Designing a minibinder against DNA-binding protein HU-beta

The surface that this binder covers on DNA-binding protein HU-beta is assembled from helices, strands and loops. It is rich in leucine and phenylalanine side chains, with several lysines along its margin. The binder has 68 residues and lays two helices across it.

Target sequence: MIFKDERLTYQTYEGPFVNKTELIEHIAKNADISKAAATRALESTIGAVKATLKKGGTVSLVGFGTFAVAERAARKGRNPRTGVAIKINAAKVPKFRPGKALKDALN

Starting binder: EHSVSKKELRKATDVLGSAFEKFVEAIDKLDKVEEDDEDYAEAEAELNRAEDNFVVAMGTLILLLENQ

In silico complex, binder last:
Amino acid sequence: MIFKDERLTYQTYEGPFVNKTELIEHIAKNADISKAAATRALESTIGAVKATLKKGGTVSLVGFGTFAVAERAARKGRNPRTGVAIKINAAKVPKFRPGKALKDALN
Amino acid sequence: EHSVSKKELRKATDVLGSAFEKFVEAIDKLDKVEEDDEDYAEAEAELNRAEDNFVVAMGTLILLLENQ
Repeated sequence: MIFKDERLTYQTYEGPFVNKTELIEHIAKNADISKAAATRALESTIGAVKATLKKGGTVSLVGFGTFAVAERAARKGRNPRTGVAIKINAAKVPKFRPGKALKDALN
Repeated sequence: EHSVSKKELRKATDVLGSAFEKFVEAIDKLDKVEEDDEDYAEAEAELNRAEDNFVVAMGTLILLLENQ
């Protein structure tokens, strides 16, 4: 699929994205608060996400989804072609998991 | 898909997932660089870009869901 600006551009809303300023304006309007308050709310939210992820926690937003960093422990695995044991190194696996409401909208 | 297609929602969700991965990667990279290292400014700029992309990806998905 081609990027939306050629094919799916709409007069009133042009997904694919808003910039940060437009998002702040949207929050301010819909929550009936100042742009300064919306900015602080957005920046605080991102800061909390960042701090939580650095500690290995999760951030769940009800009605939206969960941002997590899972750790895959170092372990023994097997080469599926040869059956030979191999070492699989530890890794951080960042994952966004859509919540039920988002999944329902996608289906 | 009449105002916002399911395909568009799925793409925005995938973009958000990728932006989140990049955001975590940038956080980790900056943590490994000392503040007085000349690579610190570049790692910080990378984190700022990843943060902005993550925010934009979230905002895009939010607005698409509101127009569903």

All structures and binding effects described here come from computation, and none is measured. Each design makes replacements in the binder and is compared with the current lead, the best design up to that point, which at first is the starting binder.

What does p.Leu9Glu + p.Phe23Val + p.Phe54Leu do across the two helices?

Prediction: This design is far less likely to bind, by the model, and is dropped. In the lead, binder Leu9 rests on target Ala105, Phe23 on target Lys50, and Phe54 on target Ile46 and Phe67. The variant cannot be placed reliably. Charging one nonpolar contact and shrinking the others plausibly removes too much hydrophobic surface, but the effects cannot be separated.

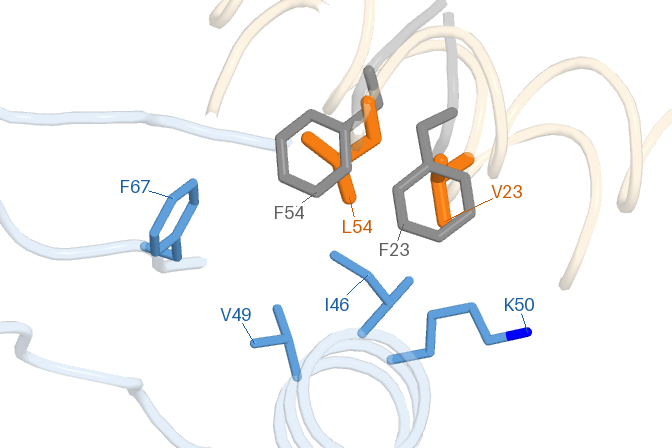
Replacements p.Phe54Leu and p.Phe23Val near target Ile46, Val49, Lys50 and Phe67, with old side chains gray, new ones orange and target residues blue. The close-ups each come from a single predicted structure, whose polar contacts are dashed; the text counts only contacts that most of the models share.

How does p.Leu63Ile, in the second helix, fare?

Prediction: Predicted affinity is higher, and this becomes the current lead. Isoleucine touches target Val18 and His26 just as leucine does. Binder Leu64 gains contact with target Pro16, while the salt bridge from binder Asp31 to target Lys54 disappears. Branching closer to the backbone may fit better here, though the contacts give no clear reason.

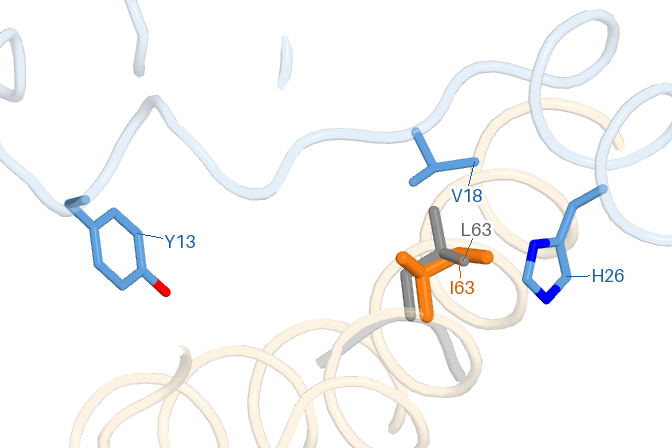
Replacement p.Leu63Ile with target Tyr13, Val18 and His26.

What follows from p.Phe20Asp + p.Met58Val?

Prediction: The pair is predicted to diminish binding severely, so the lead stands. Binder Phe20 normally nestles among target Leu53, Phe67, Ala68, Pro94, Lys95 and Phe96, and binder Met58 lies against target Phe64 and Phe67. No dependable binding arrangement emerges for the variant. Burying a carboxylate in place of a ring is probably costly, although the shorter valine may contribute too.

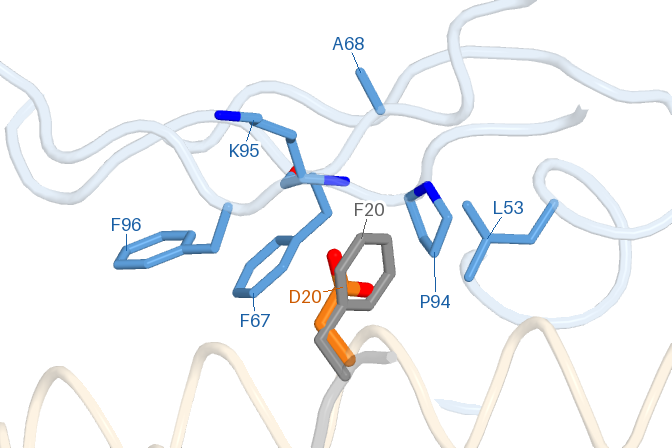
Replacement p.Phe20Asp, laid onto the earlier design's pose, with target Leu53, Phe67, Ala68, Pro94, Lys95 and Phe96.

What happens with p.Phe54Leu alone?

Prediction: Predicted affinity decreases, and phenylalanine stays. Its ring meets target Phe67, which leucine only grazes. Binder Thr13 also loses target Phe96, though the bridge from binder Asp31 to target Lys54 returns. Being hydrophobic seems insufficient here without the reach of the ring.

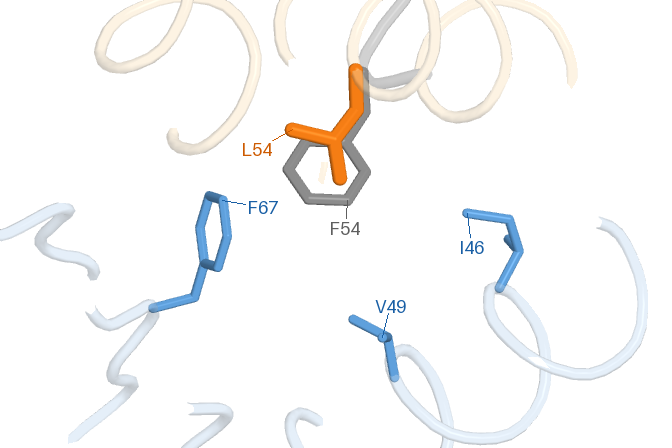
Replacement p.Phe54Leu with target Ile46, Val49 and Phe67.

How does the model respond to p.Gln68Trp at the binder's C-terminus?

Prediction: Predicted affinity is about the same, and the lead is unchanged. Tryptophan settles against target Ala105, which glutamine merely brushes, and binder Leu9 picks up target Leu106. Extra contact from a probably mobile chain end appears to be worth little.

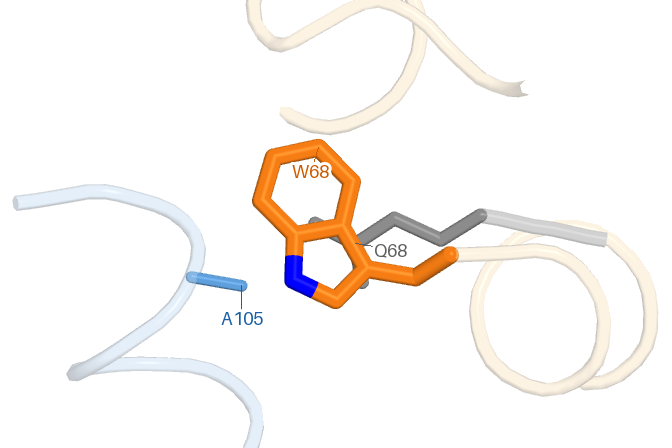
Replacement p.Gln68Trp with target Ala105.

What is the effect of p.Arg10Asn in the first helix?

Prediction: It is predicted to be harmless but brings no advantage, so it is not adopted. Both side chains touch target Leu106 and hydrogen-bond to its backbone. That bond needs no positive charge, which may explain why a short amide serves equally well.

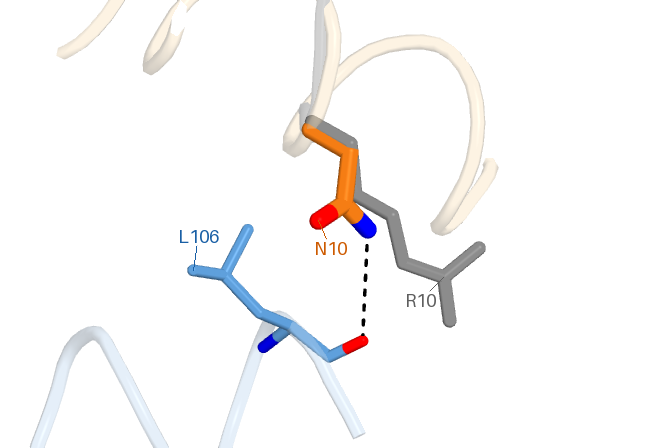
Replacement p.Arg10Asn with target Leu106.

Where does p.Lys11Asn + p.Leu47Glu + p.Glu51Gln take the design?

Prediction: It is about as likely to bind as the lead, by the model, and is set aside. Binder residue 47 trades nonpolar contact with target Lys50 for a salt bridge. Binder residue 51 trades its own bridge to that lysine for a hydrogen bond, while still touching target Ile46. Binder residue 11 largely lets go of target Tyr13. The lysine in effect swaps acidic partners, so gains and losses may cancel.

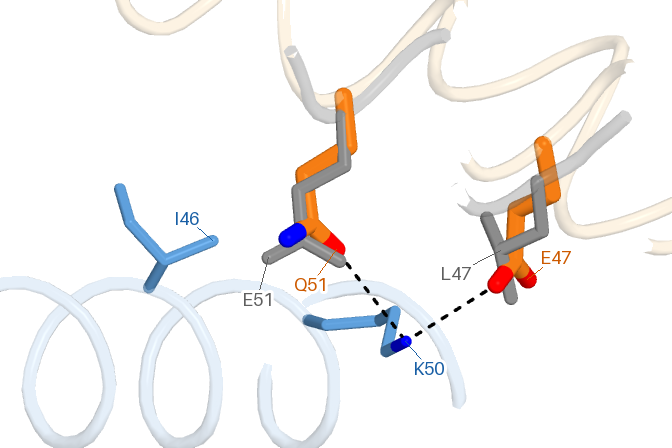
Replacements p.Glu51Gln and p.Leu47Glu with target Ile46 and Lys50.

What comes of p.Leu9Glu + p.Phe54Tyr?

Prediction: Predicted affinity is much lower, and neither replacement is kept. The lead sets binder Leu9 against target Ala105 and binder Phe54 against target Phe67, whereas the variant has no trustworthy placement. Both replacements bring polar groups to nonpolar contacts. Both designs containing Glu9 fare very badly, but each also alters position 54, so the blame remains unassigned.

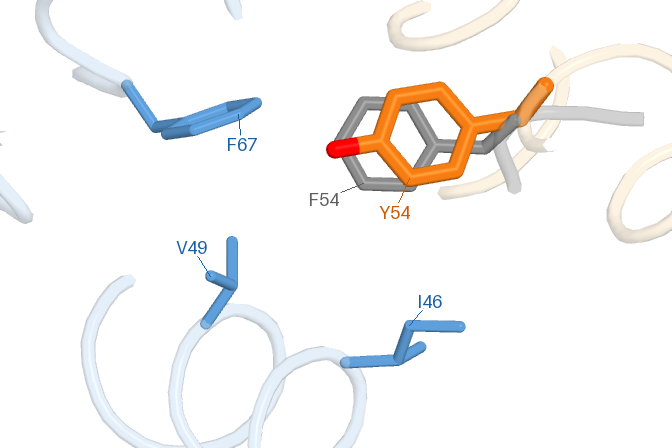
Replacement p.Phe54Tyr with target Ile46, Val49 and Phe67.

What does p.Phe23Thr do in the first helix?

Prediction: The replacement is predicted to be harmful and is discarded. Phenylalanine leans on target Lys50 and Leu53, while threonine scarcely reaches Leu53. The binder shifts: its Val24 and Ile27 gain contact with target Lys92, and its Thr13 and Leu16 leave target Phe96. The large ring may brace the helix in position.

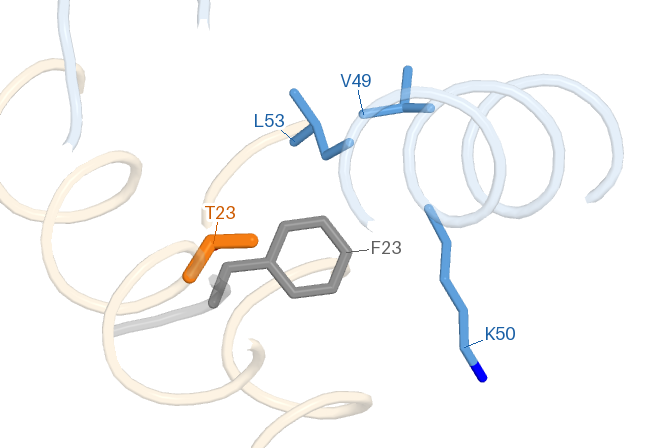
Replacement p.Phe23Thr with target Val49, Lys50 and Leu53.

How does p.Lys6Asp + p.Lys22Phe compare?

Prediction: Predicted affinity decreases sharply, leaving the lead in place. Binder Lys6 hydrogen-bonds to the backbone of target Asn107, but aspartate loses that bond and only skims target Ala105. Binder Thr13 again parts from target Phe96. Binder residue 22 has no lasting target contact in either form, which makes position 6 the likelier cause, without proving it.

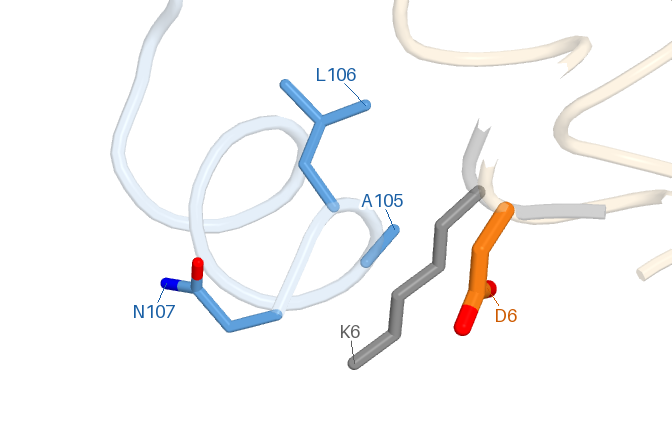
Replacement p.Lys6Asp with target Ala105, Leu106 and Asn107.

What about p.Lys11Asp + p.Met58Leu?

Prediction: Together they are predicted to boost binding, and both enter the current lead. Binder residue 11 still touches target Tyr13, now joined there by binder Val15. Binder Leu58 keeps target Phe64 but lacks methionine's contact with target Phe67. A less flexible side chain at 58, or an acid facing this lysine-rich protein, could help; neither replacement is tested alone.

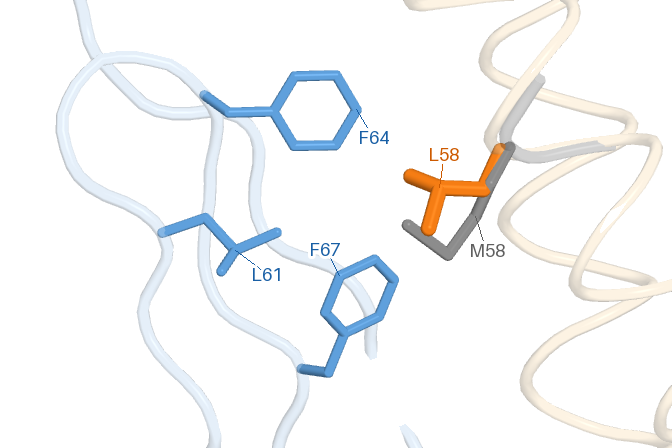
Replacement p.Met58Leu with target Leu61, Phe64 and Phe67.

What results from p.Glu8Gln + p.Leu61Phe?

Prediction: The model makes this design much less likely to bind, and it goes no further. Binder residue 8 loosens from target Pro16. Binder Phe61 retains leucine's partners, target Phe64 and Leu102, yet the first helix loses contact with target Leu106, Phe96 and Ala68. The bulkier ring may wedge the surfaces apart, although the glutamine could share responsibility.

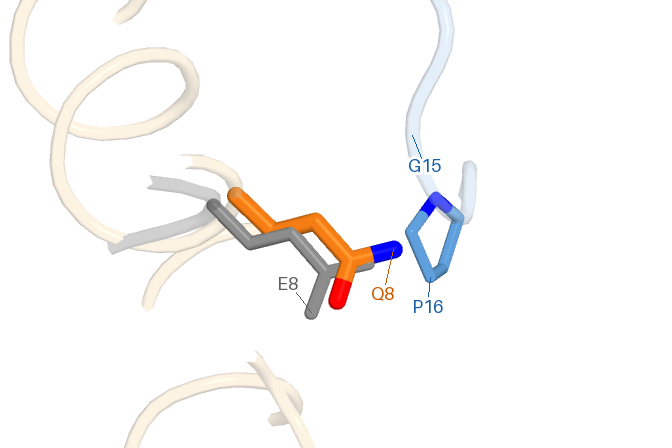
Replacement p.Glu8Gln with target Gly15 and Pro16.

What does p.Val55Ala mean for the second helix?

Prediction: Predicted affinity is essentially unchanged, so the lead keeps valine. Alanine still reaches target Leu42 and Ile46. Binder Phe54 gains target Ile46, while binder Phe23 and Ile27 lose target Leu53. A methyl group is apparently enough at this spot.

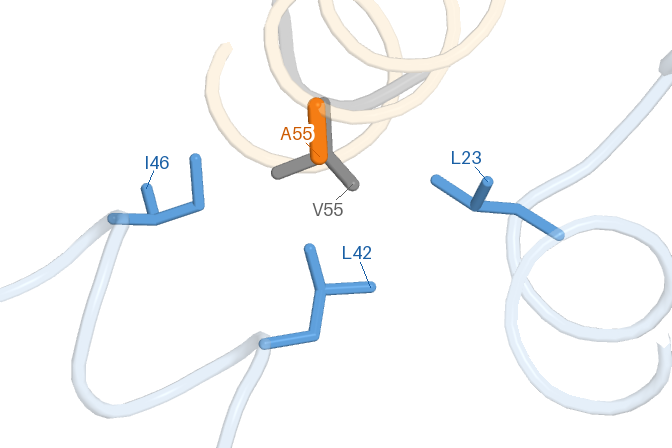
Replacement p.Val55Ala with target Leu23, Leu42 and Ile46.

How does p.Leu65Phe, near the end of that helix, turn out?

Prediction: Predicted affinity increases, making this the current lead. Leucine touches target Phe64 and Leu102. Phenylalanine gives up Phe64 and spreads over target Ala101, Leu102 and Ala105. The small alanines probably leave a shallow nonpolar shelf that suits a flat ring.

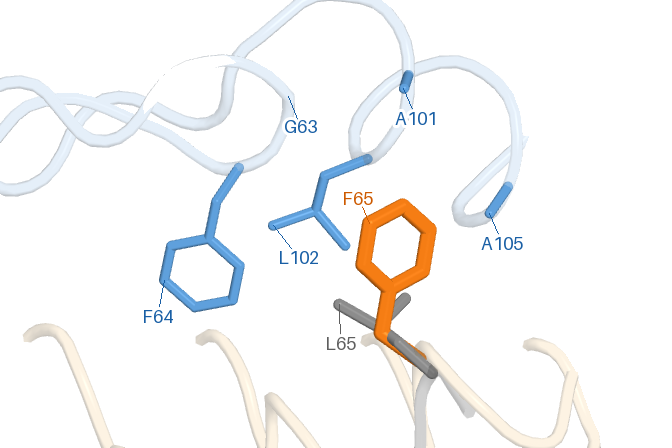
Replacement p.Leu65Phe with target Gly63, Phe64, Ala101, Leu102 and Ala105.

What is the outcome of p.Thr60Val + p.Glu66Lys?

Prediction: This combination is predicted to diminish binding and is not retained. Binder Thr60 hydrogen-bonds to the backbone of target Val18; valine, lacking the hydroxyl, instead touches target Tyr13 and Phe17. Binder Glu66 hydrogen-bonds to target His26, whereas lysine finds no stable partner. Losing these polar links may outweigh the new nonpolar contacts.

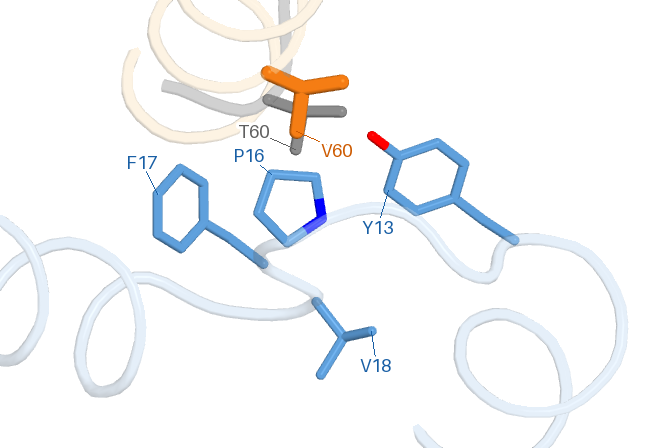
Replacement p.Thr60Val with target Tyr13, Pro16, Phe17 and Val18.

What happens with p.Asp14Trp + p.Ile63Leu?

Prediction: Predicted affinity is lower, and the lead holds. Binder residue 14 leaves target Arg7 to touch and hydrogen-bond with target Thr9, while binder Ser18 loses its bond to the backbone of target Leu8. Binder residue 63 keeps target Val18 and His26. Restoring leucine undoes an earlier predicted gain, so tryptophan need not be the cause.

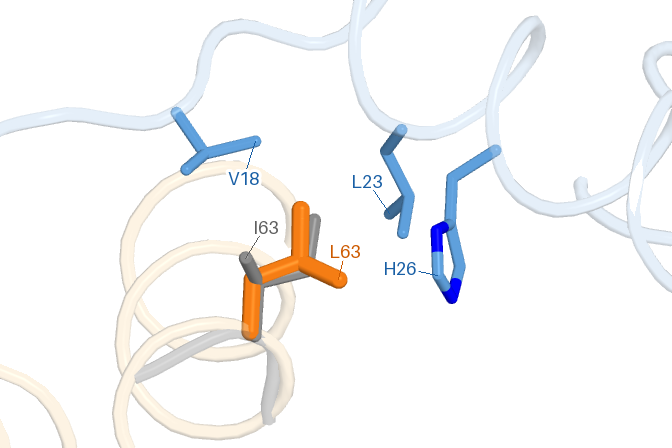
Replacement p.Ile63Leu with target Val18, Leu23 and His26.

What does p.Glu1Asp + p.Val55Ala + p.Ile62Met bring?

Prediction: The set is predicted to be helpful and becomes the current lead. Binder residue 1 has no persistent target contact before or after, residue 55 keeps target Leu42 and Ile46, and residue 62 keeps target Phe64. Binder Phe54 gains target Val49, binder Leu58 gains target Phe67, and binder Asp31 bridges to target Lys54 again, while binder Glu8 and Asp11 lose contacts near the target's N-terminus. Alanine alone is neutral in an earlier lead, so methionine, or the combination, may let the second helix settle more closely.

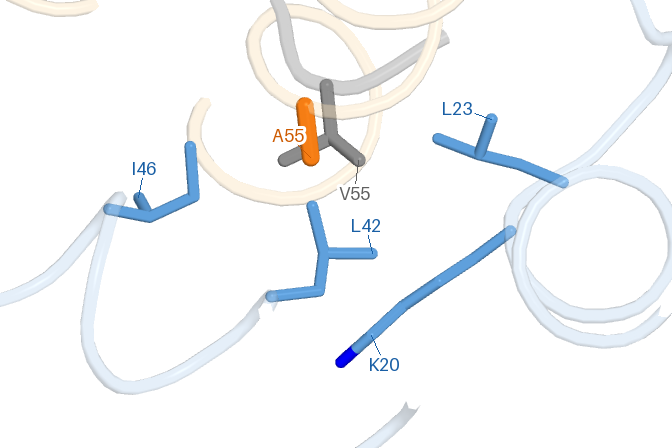
Replacement p.Val55Ala with target Lys20, Leu23, Leu42 and Ile46.

This last lead is the best design overall, with a confidently modelled interface and a predicted affinity far above that of the starting binder. It carries p.Glu1Asp + p.Lys11Asp + p.Val55Ala + p.Met58Leu + p.Ile62Met + p.Leu63Ile + p.Leu65Phe.

Final binder: DHSVSKKELRDATDVLGSAFEKFVEAIDKLDKVEEDDEDYAEAEAELNRAEDNFAVALGTLMILFENQ

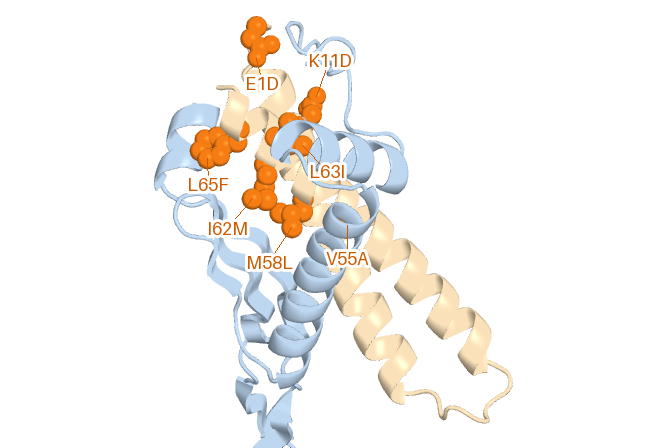
The whole final complex, with the target pale blue, the binder pale orange and side chains that differ from the start as orange spheres.

For this target, the predictions favor a nonpolar core with phenylalanine at binder positions 20, 23, 54 and 65. Position 20 sits among target Leu53, Phe67 and Pro94, position 23 against target Lys50, position 54 against target Ile46, Val49 and Phe67, and position 65 over target Ala101, Leu102 and Ala105. The best design covers target Phe64 with leucines at binder positions 16, 58 and 61 and methionine at 62. Isoleucine is preferred to leucine at binder position 63, and alanine suffices at 55.

At the rim, the favored design has binder Lys6 and a hydrogen-bond donor at position 10 holding the target's C-terminal backbone, while binder Asp28, Asp31, Glu51 and Asp52 pair with target lysines. The predictions argue against shrinking the rings at binder positions 23 and 54. Less firmly, since these replacements come only in combination, they discourage acids at 6, 9 and 20, tyrosine at 54, phenylalanine at 61, and giving up Thr60 and Glu66 together.